# Substitutions in an antibody Fv modelled against a DUF2442 protein

The target was a bacterial DUF2442 domain-containing protein.

Target sequence: MSSRKSTPRTSSSAGTNTFTAEPRAAGIDFTDDTLILRLADGRRLLVPLDWLPRLKNASASDRSRYELIDGGEEIRWPTLDEDLSVPGLLGLPD

Starting Fv, numbered sequentially along each chain: VH: QVQLVQSGAEVKKPGSSVKVSCKASGGSFNFADLNLSWVRQAPGQGLEWMGGIIPIVDTTNYAQKFQGRVTITADESTSTAYMELSSLRSEDTAVYYCARTTVFGSLDVWGQGTTVTVSS VL: DIQMTQSPSSVSTSVGDRVTITCRASQDVDRLVAWYQQKPGKAPKLLIYDADSLESGVPSRFSGSGSGTDFTLTISTLQPEDFATYYCQQGEKRPYTFGGGTKVDIK

Modelled complex:
């Protein structure tokens, strides 16, 4: 039984290890019912606005006024007092 | 640095249709989440928004004036959007532009324009 | 549809002058107003978005202001390359709508 081993996060390990990319927002857009989140690594996440009541009920003007915080790890809407963790939206630890 | 390149000029008869293409290239982007608008400008006139599309959610919106005559589509495999205007009339003579739409509703990147002439 | 009433329709002016163009929306568009410059035979070019934000690469002599229904584009010291037609546009509600344009001509 192996005692305990932590595999370092490096690019040299193959198989089960990958370089862990921190998910970062690069931009957002909206439809009438969906937040479209573009990630810097090329992924897209579609989030139903029904899950985000402050954004769903906001004007187009308020939705447009977002800030990318910590290089895009967090999205903030100051006029709506709403903050979203990008790792949290992906189900990852913050 | 995204670039929008449109198809060439067209001469059409009244009652026919025209389909204008808008190919996105350059820069680092994913076509599917590009928010695209179509805007026209009749000779000597101002600008008129016709509609738009976001391909990843396949959502189109049309100005009421064009509802029923305009169809906006996208082909992700070629990074190309299309605008088709049917039942053409002489007043449809214009330059047709595609443009990228920001979250602010502003149009920050424009195609070069496509002249459509409807001649009876 | 939201009407955008732009004035004046034209202005004759000289290099170095201050030019002010106004735009009024028929209903509240908050700050979602953009300004464009267009030269003959060319596509419009975005100058200002979100009422007062300067687009990248646009000279600082261009500025925008306003919120709600009344908006202004100012060219502080007109340059020879600024003779063009200018349009406002609201982005609050589809269909997006444009002002009628202001032609800025040499006096």
């Amino acid at each position: 039984m192996s005692s305990r081993k932590s595999t370092p996060r490096t690019s040299s390990s193959a198989g089960t290890n990958t370089f862990t990319a921190e998910p970062r927002a690069a931009g957002i857009d909206f439809t009438d019912d969906t937040l479209i989140l573009r990630l810097a690594d090329g992924r897209r996440l579609l989030v139903p606005l029904d899950w985000l009541p402050r954004l769903k009920n906001a004007s187009a003007s308020d939705r447009s006024r977002y800030e990318l915080i910590d290089g895009g790890e967090e999205i903030r809407w100051p006029t709506l007092d709403e903050d979203l963790s990008v790792p949290g939206l992906l189900g990852l630890p913050d | 640095q995204v670039q929008l390149v449109q198809s060439g000029a067209e001469v059409k008869k009244p009652g026919s249709s025209v389909k204008v293409s808008c190919k996105a290239s350059g820069g680092s982007f994913n076509f599917a989440d590009l928010n695209l608008s179509w805007v026209r400008q009749a000779p000597g006139q101002g600008l008129e928004w016709m509609g738009g599309i976001i391909p990843i959610v396949d959502t189109t919106n049309y100005a009421q004036k064009f509802q029923g005559r305009v169809t906006i589509t996208a082909d992700e495999s070629t990074s190309t959007a299309y605008m088709e205007l049917s039942s053409l009339r002489s007043e449809d003579t214009a330059v047709y532009y595609c443009a990228r739409t920001t979250v602010f509703g502003s149009l920050d990147v424009w195609g070069q324009g496509t002249t459509v002439t409807v001649s009876s | 549809d939201i009407q955008m009433t732009q004035s004046p329709s034209s202005v004759s002016t000289s290099v170095g002058d201050r030019v002010t163009i106004t735009c009024r929306a028929s209903q509240d568009v908050d700050r979602l107003v953009a300004w464009y410059q267009q030269k003959p035979g060319k596509a419009p070019k975005l100058l200002i978005y979100d009422a007062d934000s300067l687009e990248s690469g646009v000279p600082s002599r261009f500025s925008g202001s306003g919120s709600g229904t009344d908006f202004t584009l100012t060219i502080s010291t007109l340059q020879p390359e600024d003779f063009a037609t200018y349009y406002c546009q609201q982005g609050e509600k589809r269909p997006y709508t444009f002002g009628g344009g202001t032609k800025v001509d040499i006096k």

All structures and binding outcomes below were computed, and none was measured.

Step 1. VH V103->R / VL L32->F was predicted to impair binding severely. In the starting design, VH V103 in CDR-H3 lay against target F30 and S64, and VL L32 in CDR-L1 against target A60 and S61. The variant could not be placed reliably on the target. Either larger side chain may have crowded its site, and neither was kept.

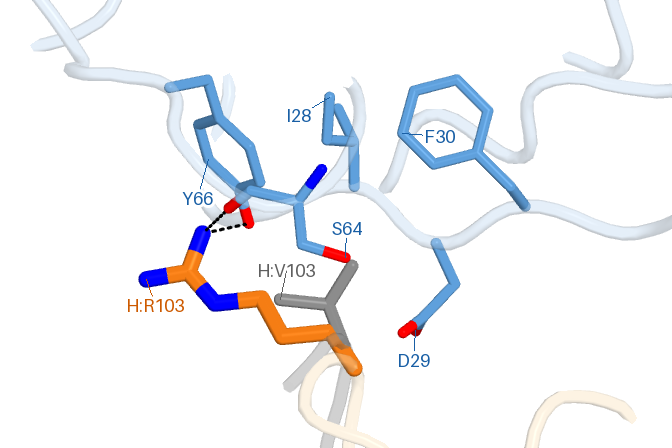
VH V103->R beside target I28, D29, F30, S64 and Y66, with the old side chain gray, the new one orange and target residues blue. In every panel, a dashed line is a polar contact in that particular model; the text counts only contacts that most of the models share.

Step 2. VL Y96->W left predicted binding essentially unchanged. Neither aromatic residue at this CDR-L3 position made lasting contact with the target, and the starting Fv remained the working design.

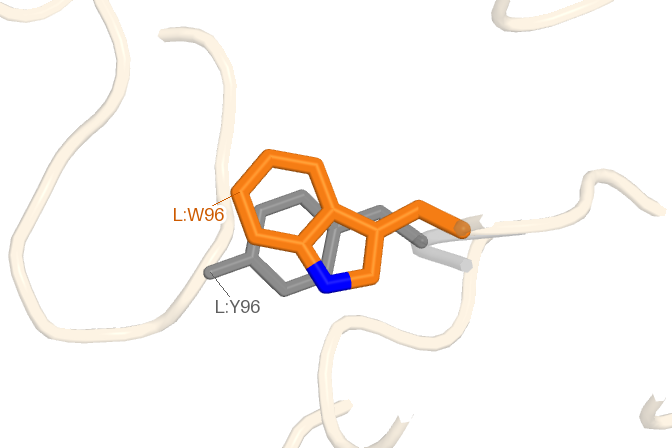
VL Y96->W, with no target residue near enough to be drawn.

Step 3. VH G105->H was expected to enhance affinity greatly and was adopted. The CDR-H3 glycine had made no stable contact, and histidine only grazed target A60, too little to explain the gain. Replacing a flexible glycine may have steadied the loop.

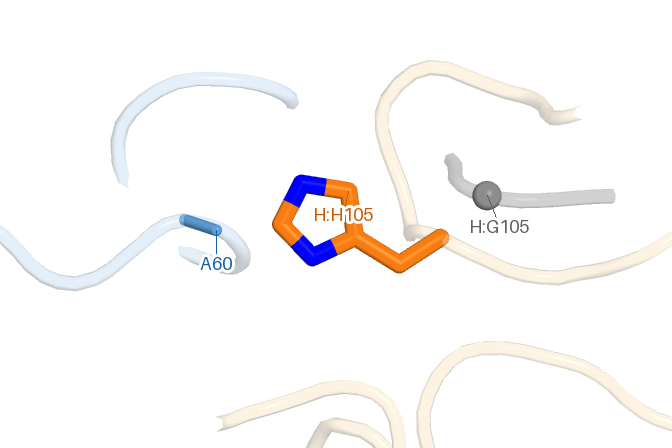
VH G105->H near target A60.

Step 4. VH I56->Q / VL D30->Y gave a poorer predicted binder and was dropped. In CDR-H2, glutamine kept the isoleucine's contact with target I36 and hydrogen-bonded to target D29 and R44. In CDR-L1, tyrosine traded the aspartate's hydrogen bond to target S59 for packing against S59 and S61. VH V103 also lost its backbone hydrogen bond to target S64. The new contacts apparently did not offset the losses, though neither substitution could be singled out.

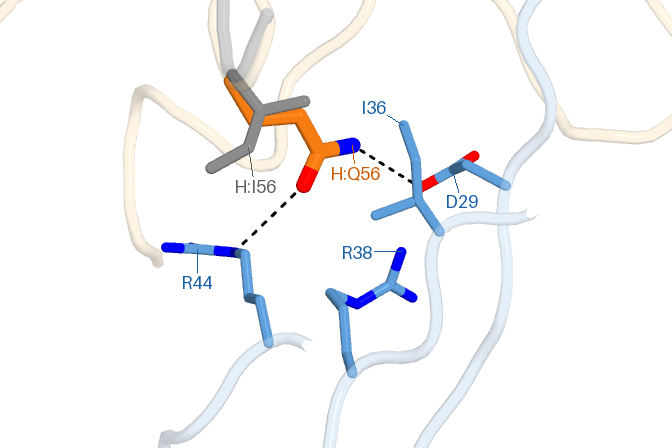
VH I56->Q among target D29, I36, R38 and R44.

Step 5. With VL S53->R, predicted binding was about the same, so the working design stood. The CDR-L2 serine had only brushed target R65. Arginine brought a second positive charge close to it without evident cost, perhaps because both long side chains could adjust.

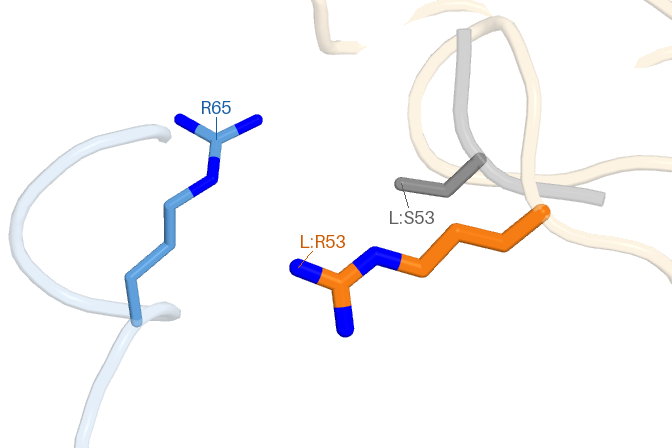
VL S53->R near target R65.

Step 6. VL R94->S was expected to reduce affinity and was rejected. The CDR-L3 arginine had formed a salt bridge with target D32, whereas the short, neutral serine held no contact. Losing this charge pair was the likely cause.

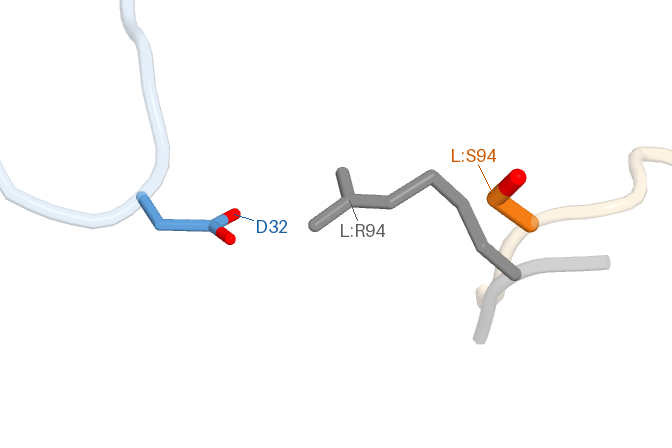
VL R94->S near target D32.

Step 7. VH D33->E scored far below the working design in predicted binding and was discarded. The CDR-H1 aspartate had formed salt bridges with target R38 and R44. Glutamate touched both but bridged only to R44, and VH I56 lost contact with target I36. Because the charge was conserved, the result suggested that one extra methylene was enough to spoil the fit.

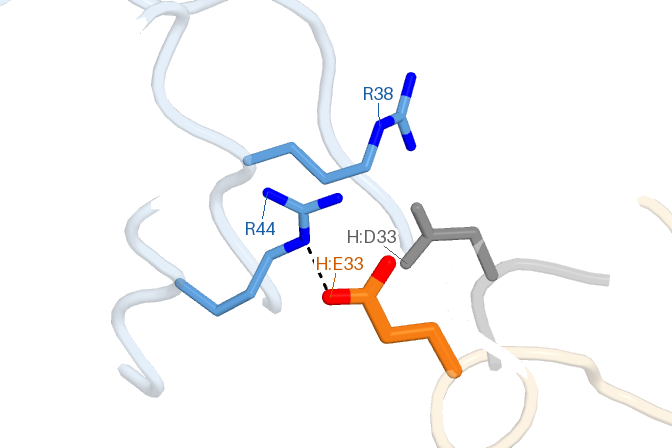
VH D33->E beside target R38 and R44.

Step 8. Predicted binding was reduced by VH N35->S / VH I56->L, and neither was retained. The CDR-H1 asparagine had hydrogen-bonded to target D29, which the shorter serine scarcely reached. Leucine kept the isoleucine's packing against target R44 but not I36, and VH D33 lost its salt bridge to target R38. Either substitution could have loosened the hold on these target strands.

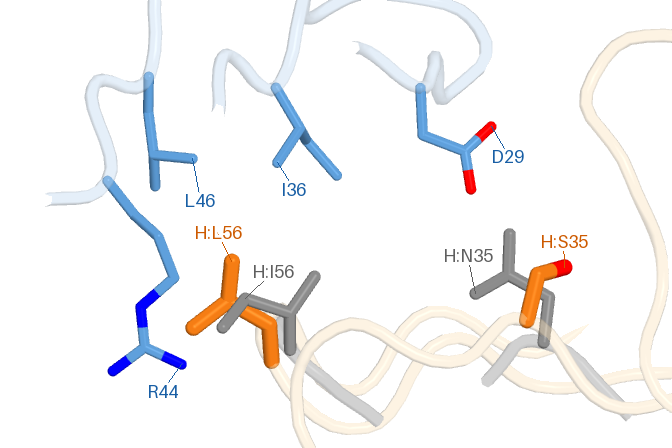
VH N35->S / VH I56->L with target D29, I36, R44 and L46.

Step 9. VH V103->F was predicted to impair binding and was not kept. Valine had rested on target D29 and S64, with a backbone hydrogen bond to S64. Phenylalanine spread over target I28, D29, F30, R63, S64 and Y66 but lacked that bond, while neighbouring VH F104 lost contact with target R65. The ring probably gained surface by displacing the loop.

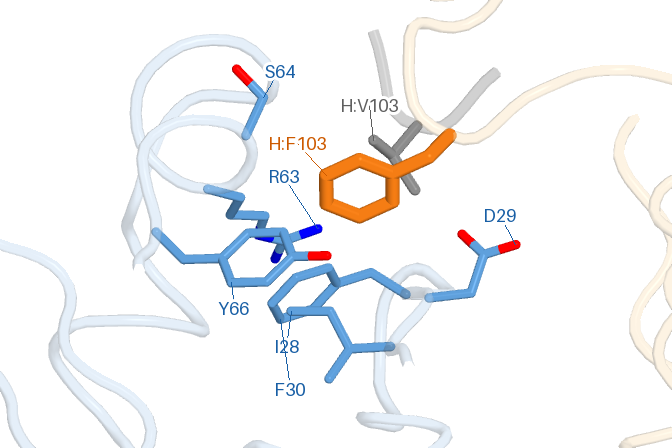
VH V103->F among target I28, D29, F30, R63, S64 and Y66.

Step 10. VH D33->R / VH F104->I gave a much poorer predicted binder and was set aside. The pair removed the aspartate facing target R38 and R44 and the CDR-H3 ring lying on target S64 and R65, and no dependable complex emerged. Charge repulsion and lost packing were both plausible causes.

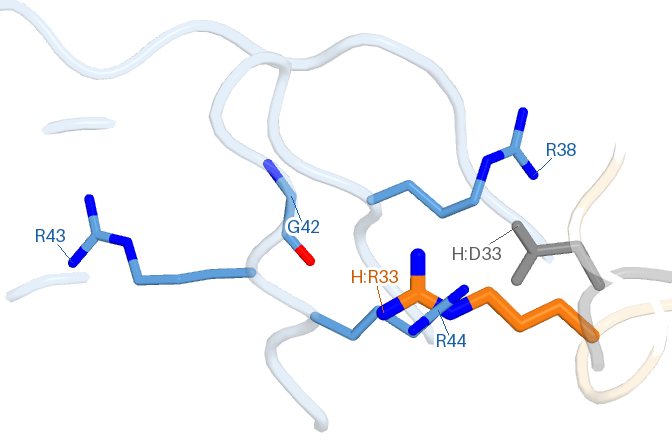
VH D33->R, overlaid on the earlier design's pose, with target R38, G42, R43 and R44.

Step 11. VH D33->R alone was expected to reduce affinity sharply and was rejected. The binding orientation was again uncertain, so the charge reversal was sufficient for a large loss, and the effect of VH F104->I remained unknown. A long, positive side chain presumably suited neither the space nor the charge beside target R38 and R44.

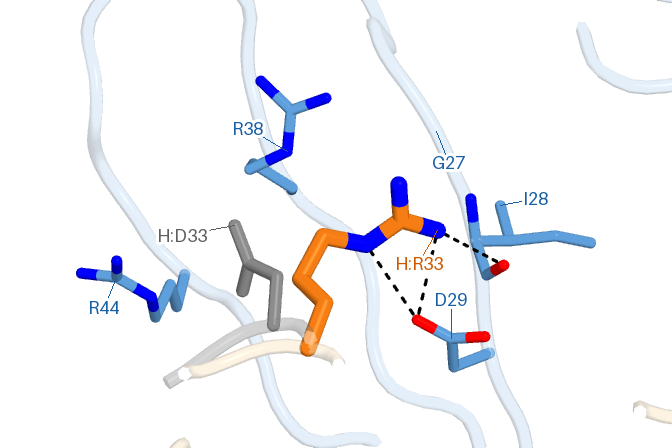
VH D33->R near target D29, R38 and R44.

Step 12. VL L32->M / VL S53->W made no clear difference to predicted binding and was not carried forward. Methionine, similar to leucine in size and hydrophobicity, preserved the packing against target A60 and S61. Tryptophan lay against target R65, which serine had only skimmed, but the pair brought no net benefit.

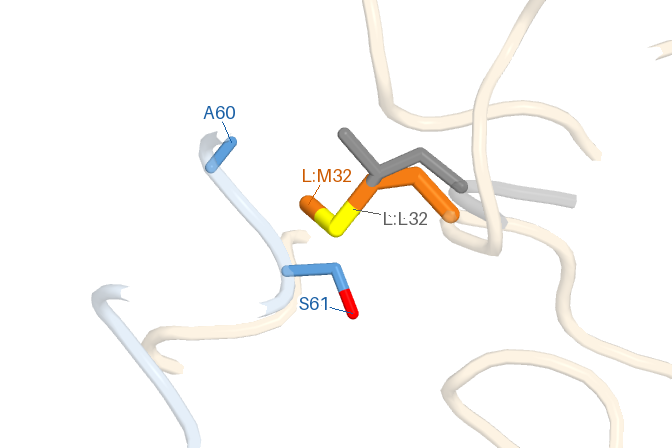
VL L32->M beside target A60 and S61.

Step 13. Predicted binding was greatly reduced by VL D30->W / VL D52->N, so the working design stayed. Tryptophan packed against target S61 in place of the aspartate's hydrogen bond to S59, and asparagine lost the faint contact of CDR-L2 with target R65 at that position. VH D33 also lost its salt bridge to target R38. Added bulk or the removal of two negative charges near R65 may have been responsible.

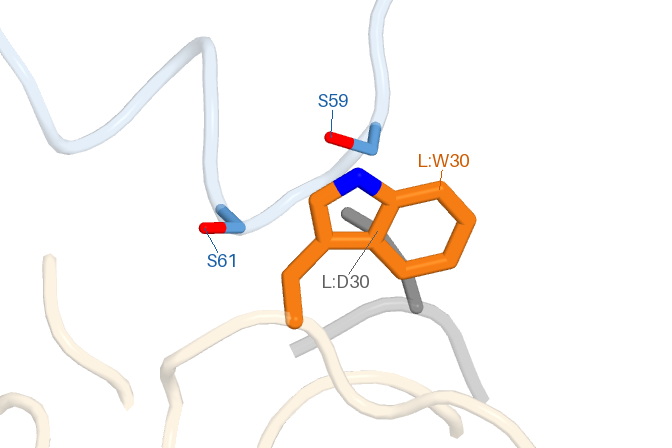
VL D30->W near target S59 and S61.

Step 14. VH D33->Y was predicted to impair binding heavily and was discarded. Tyrosine could not replace the salt bridges to target R38 and R44, and the model found no convincing arrangement of the complex. Together with the glutamate and arginine results, this suggested a need for both short reach and negative charge.

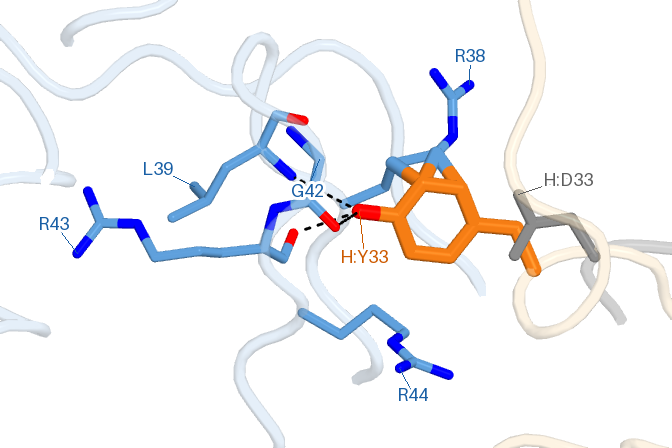
VH D33->Y near target R38, L39, G42, R43 and R44.

Step 15. VH V103->N / VL Y96->W was predicted to improve binding and became the working design. Asparagine kept the valine's backbone hydrogen bond to target S64 and added hydrogen bonds to target D29 and the backbone of I28. Its compact amide appeared to suit these polar groups better than valine or phenylalanine had. Tryptophan again made no lasting contact and had been neutral in step 2, making asparagine the likelier contributor, although it was not tested alone.

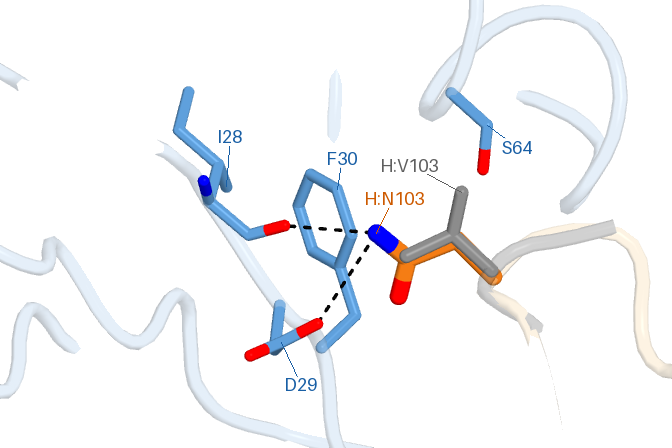
VH V103->N among target I28, D29, F30 and S64.

Step 16. VH I54->F / VL S53->I gave a better predicted binder and was adopted. In CDR-H2, isoleucine had touched only target T31, whereas phenylalanine also covered the hydrophobic I36. The new VL isoleucine packed against target R65, where serine had made only marginal contact, and VL D52 gained a salt bridge to R65. Closer packing at either site could have produced the gain.

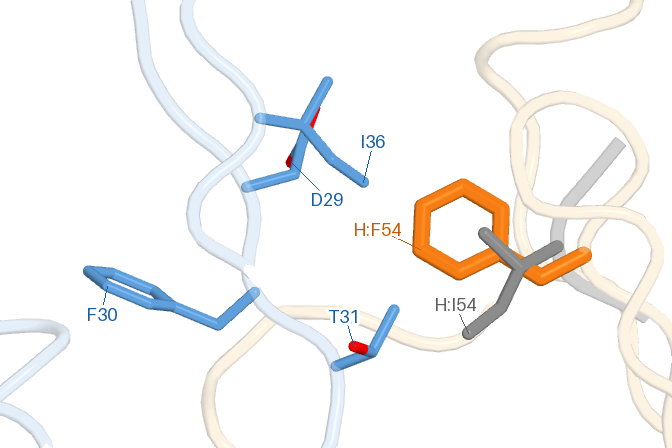
VH I54->F beside target D29, F30, T31 and I36.

The design from step 16 was the best overall, with a confidently modelled interface and predicted binding far above that of the starting Fv. It carried VH I54->F / VH V103->N / VH G105->H / VL S53->I / VL Y96->W.

Final Fv: VH: QVQLVQSGAEVKKPGSSVKVSCKASGGSFNFADLNLSWVRQAPGQGLEWMGGIFPIVDTTNYAQKFQGRVTITADESTSTAYMELSSLRSEDTAVYYCARTTNFHSLDVWGQGTTVTVSS VL: DIQMTQSPSSVSTSVGDRVTITCRASQDVDRLVAWYQQKPGKAPKLLIYDADILESGVPSRFSGSGSGTDFTLTISTLQPEDFATYYCQQGEKRPWTFGGGTKVDIK

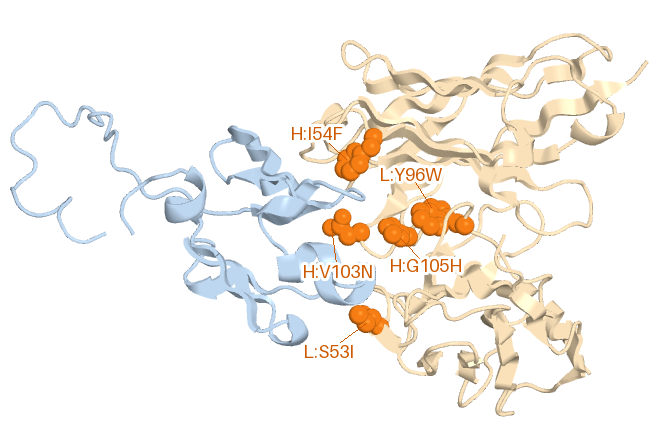
The final complex, with the target pale blue, the binder pale orange and side chains that differ from the start as orange spheres.

The predictions favored a binder that met the target's charges with well-fitted partners: aspartate at VH 33 for target R38 and R44, arginine at VL 94 for target D32, and aspartates at VL 50 and 52 for target R65. Hydrophobic VH F54, I56 and V57 covered the patch around target T31 and I36. In CDR-H3, the preferred design had a small polar residue at VH 103 bonding to the backbone of target I28 and F30, a ring at VH 104 against target S61, S64 and R65, and histidine rather than glycine at VH 105. VL D30 hydrogen-bonded to target S59, and a medium-sized hydrophobic residue at VL 32 suited target A60 and S61.

The predictions argued against every replacement tried at VH D33, against losing the charge of VL R94, and against bulk at VH 103. Aromatics at VL 30 and changes to VH N35 or I56 were also disfavored, though only in paired substitutions. More contact did not by itself improve predicted binding, particularly when it cost an existing hydrogen bond.